A binder at this site on a gammaproteobacterial N-acetyltransferase domain-containing protein faces a mixed surface, where aromatic and aliphatic side chains lie among acids and arginines. It must bury greasy patches without stranding their charged neighbours.

Target sequence: MSIKFESRHLKMRQINVSDEDFFKQLHKNPHVTRLCFDTPSDQEIEQRFQSRLPPWCCASHHWLCLTIVDKSTKQKIGITGIIINEGKAEVGYLLAPEHQGKGFATESLEALLLWAQLSWEKQSLRPLYFSAVVTEGNKASERVLTKCGFTFIEQIANAYVIDGVLYDDRIFER

Starting minibinder: GIEEQSQLALAIAKALIYKAEKPSPGSWVTKDQLRKTIARLRELARRDPRYREATLEAARRLEEILRR

All structures and binding outcomes here come from prediction, not measurement. Each design is compared with the template, the best design so far. Mutated residues belong to the binder, and their contact partners to the target.

## Design 1

I12M, A15G and Y18W alter helix 1, where Ile12 meets target Val161 and Leu166, Ala15 meets Tyr160, and Tyr18 meets Ala159. The substitutions greatly reduce predicted affinity. No reliable pose emerges; glycine may loosen the helix while its neighbours fit differently.

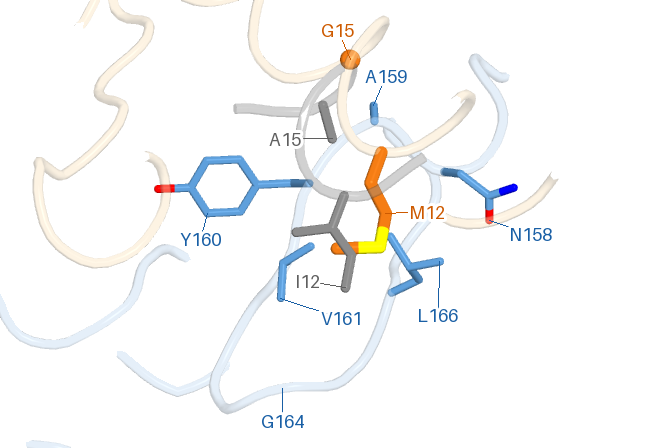
I12M and A15G near target Tyr160, Val161 and Leu166, with old side chains gray, new ones orange and target residues blue. These views use one predicted model apiece and draw its polar contacts as dashes; the text goes by what most predictions agree on, which may be fewer bonds.

## Design 2

L16I, P25M and T30S replace residues that graze Val161, rest on Trp63 and rest on Pro40, respectively. They seem to leave predicted affinity intact, and the template stays. Met25 adds Gly92 and a backbone hydrogen bond to Arg48, perhaps offsetting hydrogen bonds lost by binder Ser27 and Gln33.

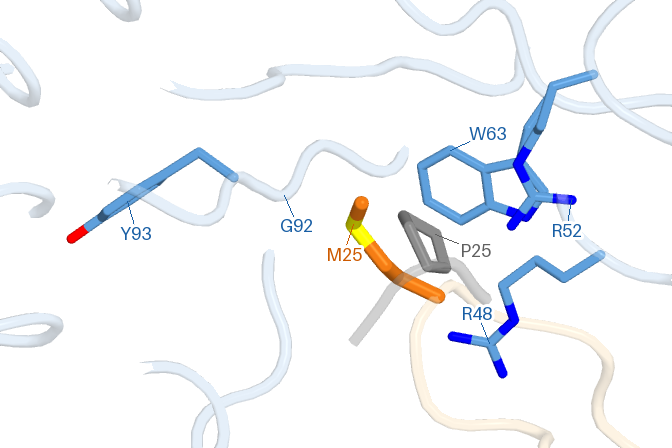
P25M near target Arg48, Trp63 and Gly92.

## Design 3

I12A and Y18L shrink the side chains against Val161, Leu166 and Ala159, while P23H replaces a proline skimming Trp63. Our calculations indicate that these strongly disfavor complex formation. The binder finds no convincing placement, possibly for lack of hydrophobic bulk on helix 1.

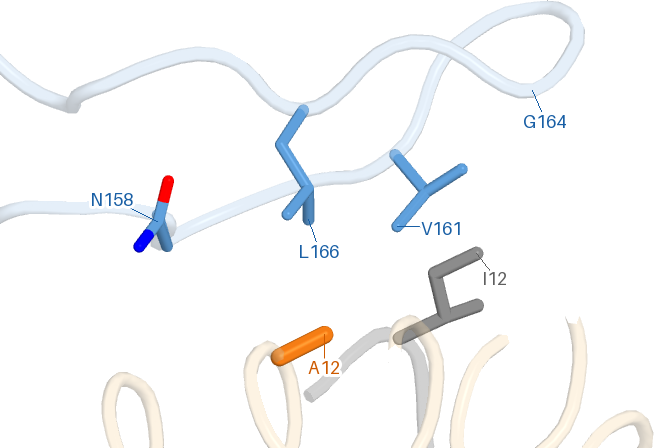
I12A near target Val161 and Leu166.

## Design 4

L16T, P23N, P25K and Q33S alter a light contact with Val161, two prolines beside Trp63, and a glutamine hydrogen-bonded to Asp38 and the Val161 backbone. The substitutions reduce predicted affinity. The pose is uncertain, though losing both prolines could slacken the binder's loop.

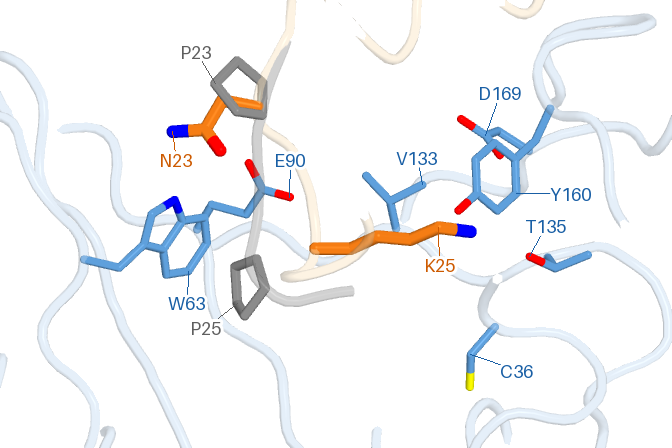
P25K and P23N overlaid on the template's pose, near target Trp63 and Glu90.

## Design 5

K19R, P25F and W28M change a lysine paired with Asp169, the proline on Trp63, and a tryptophan contacting His27, Phe37, Pro40, Glu44, Ile45 and Arg48. They seem to enhance predicted affinity, giving a new template.

Arg19 preserves the salt bridge. Met28 touches less but keeps Pro40, Arg48 and a backbone hydrogen bond to Tyr160. Phe25 now lies against Arg52, Trp63, Cys65, Ile79, Thr80, Gly81, Gly92 and Tyr93, its backbone bonding to Arg48 and Arg52. Target glycines plausibly leave room for a flat ring, though no mutation is tested alone.

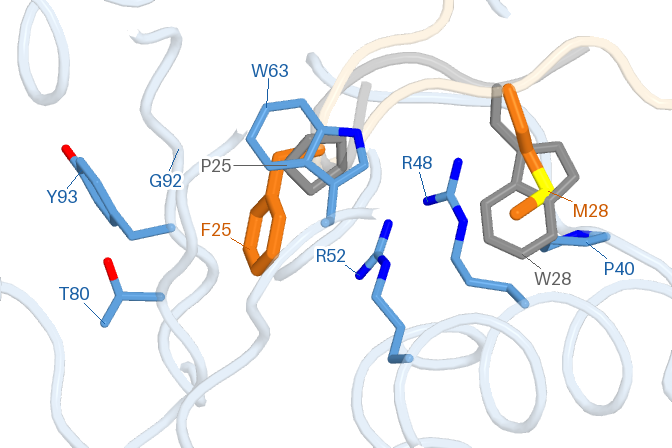
P25F and W28M near target Pro40, Arg48, Trp63 and Tyr93.

## Design 6

I12H, F25N and M28Y replace the contact with Val161 and Leu166, the ring beside Trp63, and the methionine on Pro40. Our calculations indicate that they strongly disfavor binding. No dependable pose results; polar groups probably suit these greasy surfaces poorly.

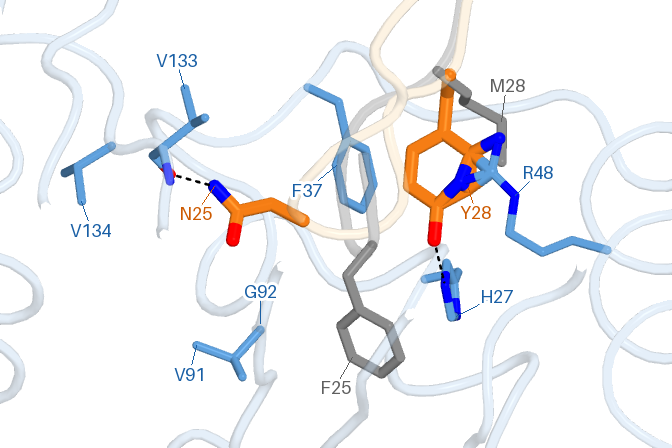
F25N and M28Y near target Phe37, Arg48 and Gly92.

## Design 7

I12A, A15R, M28I and Q33A alter contacts with Val161 and Leu166, Tyr160, Pro40, and Asp38, respectively. The substitutions lower predicted affinity. The binder shifts: Arg15 pairs with Asp169, Ile28 lacks the backbone bond to Tyr160, and Ala33 makes no hydrogen bonds. The new salt bridge apparently cannot repay the losses.

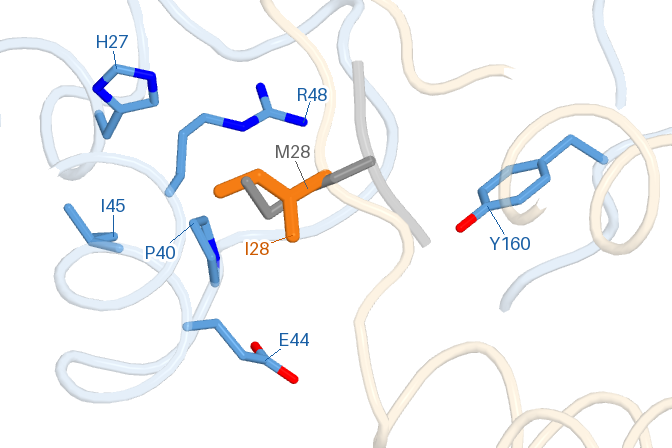
M28I near target Pro40, Glu44, Ile45 and Arg48.

## Design 8

S24L replaces a loop serine brushing Arg48, Arg52, Trp63 and Glu90; D32A and R68Q change residues without stable contacts. They seem to enhance predicted affinity, and this becomes the template. Leu24 settles against Glu90 and Val133, and that extra burial may help, although Phe25 stops leaning on Arg52.

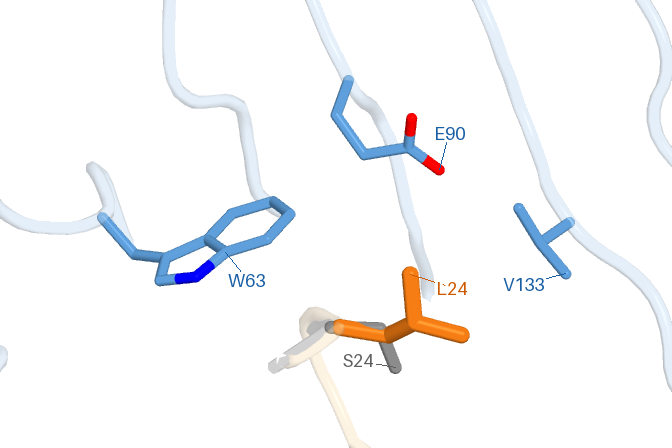
S24L near target Trp63, Glu90 and Val133.

## Design 9

A15E, R19K, T30S and K31R alter residues on Tyr160, Asp169, Pro40 and Glu44, respectively. Our calculations indicate that they heavily disfavor complex formation. No trustworthy pose appears. Lys19 and Ser30 each occur in earlier docked designs, so one suspect is Glu15, bringing negative charge near target Asp169.

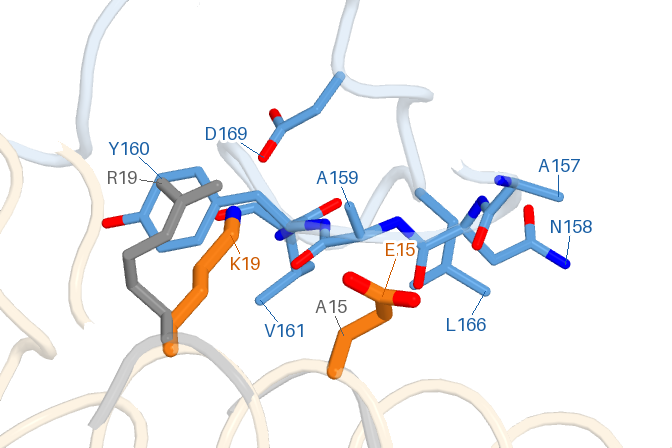
A15E and R19K overlaid on the template's pose, near target Tyr160 and Asp169.

## Design 10

Q5E changes a residue off the interface, and L24T replaces the leucine on Glu90 and Val133. The substitutions enhance predicted affinity and are carried forward. Thr24 retains Val133, while Phe25 regains its packing on Arg52. The smaller neighbour may let the ring seat better.

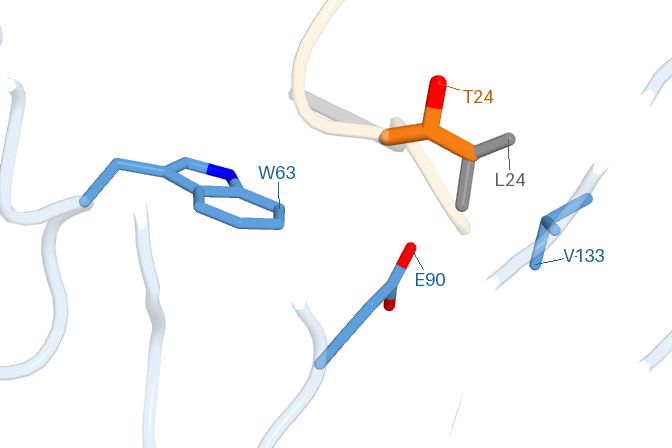
L24T near target Trp63, Glu90 and Val133.

## Design 11

Q7E, L16M and I65V change residues without lasting contacts, and V29I enlarges one that grazes Glu44. They seem to raise predicted affinity, making a new template. Ile29 reaches Tyr160, binder Met28 gains Phe37, and binder Thr30 gains Asp38. This packing may outweigh the loss of Gln33's hydrogen bonds and Phe25's bond to Arg48.

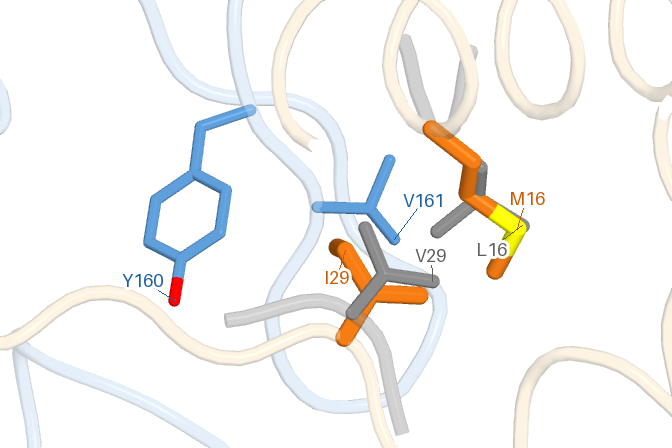
V29I and L16M near target Tyr160 and Val161.

## Design 12

L8A, A15V, Y18H and R19T alter helix residues that skim Leu166, rest on Tyr160, rest on Ala159 and pair with Asp169, respectively. Our calculations indicate that they strongly disfavor binding. Val15 touches more of the target, but His18 loses Ala159, and Thr19 lacks both the salt bridge and arginine's hydrogen bond to the Ala159 backbone. Those losses probably dominate.

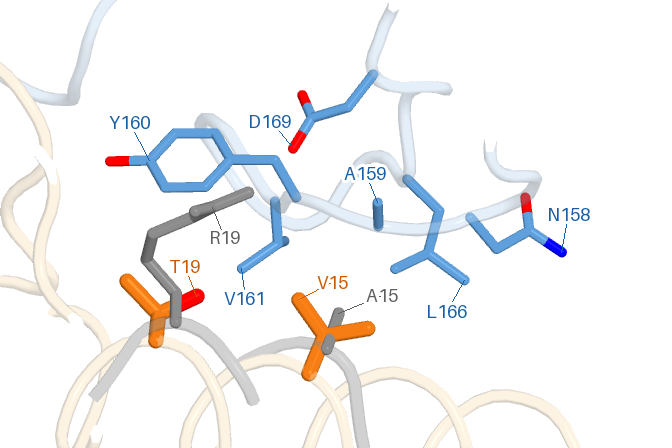
A15V and R19T near target Ala159, Tyr160 and Asp169.

## Design 13

L8N, F25L and Q33M replace a light contact with Leu166, the ring beside Trp63, and the glutamine on Asp38. The substitutions sharply reduce predicted affinity. Leu25 no longer packs against Arg52, Cys65, Ile79 or Tyr93, and binder Thr24 loses Val133. Leucine likely underfills the pocket.

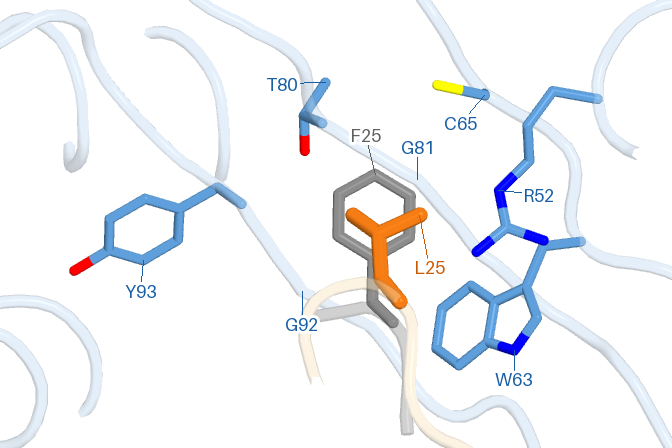
F25L near target Trp63, Cys65, Gly92 and Tyr93.

## Design 14

A11Y, A15N and Y18F change residues lightly touching Leu166, resting on Tyr160 and resting on Ala159. They seem to diminish predicted affinity greatly. With no credible pose the cause is unclear, but enlarging both alanines could crowd the helix off the target.

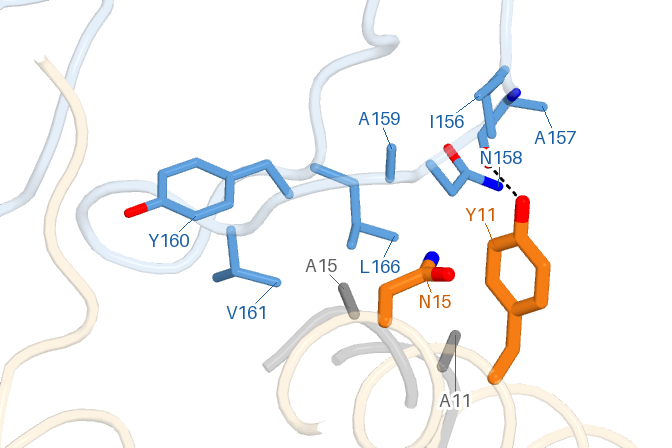
A15N and A11Y near target Tyr160, Val161 and Leu166.

## Design 15

I2S and S6A alter the start of helix 1, where neither residue holds a target contact. Our calculations indicate that they are neutral toward complex formation, so the template stands. The replacements also stay clear of the target, which probably explains the indifference.

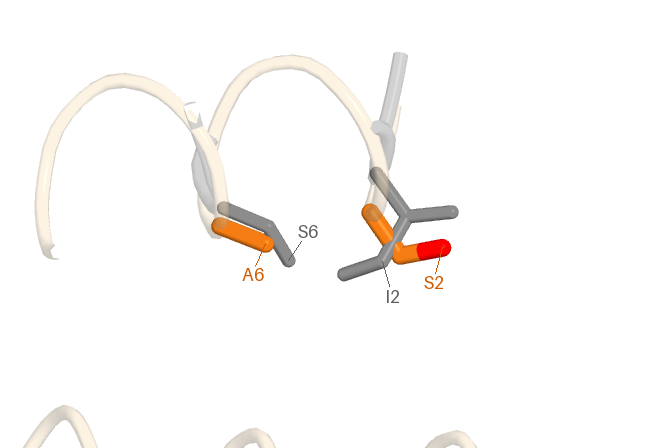
I2S and S6A, with no target residue close enough to draw.

## Design 16

A15R, R19Y, P23W and M28Y replace the alanine on Tyr160, the arginine paired with Asp169, a proline skimming Trp63 and Glu90, and the methionine on Phe37, Pro40 and Arg48. The substitutions greatly reduce predicted affinity. No reliable pose forms; added bulk and the removal of Arg19's charge may both contribute.

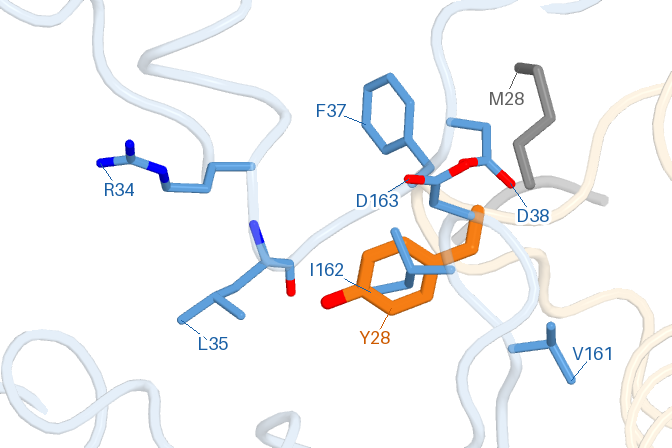
M28Y overlaid on the template's pose, near target Phe37 and Asp38.

## What the target wants

Design 11 is the best overall, with a confidently modelled interface and predicted binding far better than the starting design's.

Final sequence: GIEEESELALAIAKAMIYRAEKPTFGSMITKAQLRKTIARLRELARRDPRYREATLEAARRLEEVLRQ

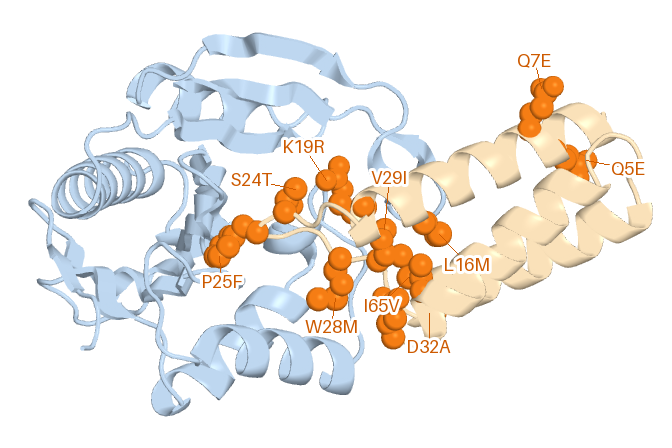
The final complex, with the target pale blue, the binder pale orange, and side chains differing from the start as orange spheres.

Mutations come in groups, so single-position preferences are inferences. In the binder's loop, the predictions favor phenylalanine at 25, filling the pocket around target Trp63, Gly92 and Tyr93. They also favor threonine at 24 on Val133, methionine at 28 on Phe37 and Pro40, and isoleucine at 29 on Tyr160. Binder backbone hydrogen bonds to Arg48, Arg52, Tyr160 and Glu44 help hold this stretch.

On helix 1, they favor hydrophobic Ile12 against target Val161 and Leu166, small Ala15 against Tyr160, Tyr18 on Ala159, and positively charged Arg19 paired with Asp169.

The predictions argue against polar residues or leucine at 25, tyrosine at 28, and losing the charge at 19. Every design that replaces Ile12, Ala15 or Tyr18 is predicted to bind worse, whereas positions away from the interface, such as 2 and 6, appear tolerant.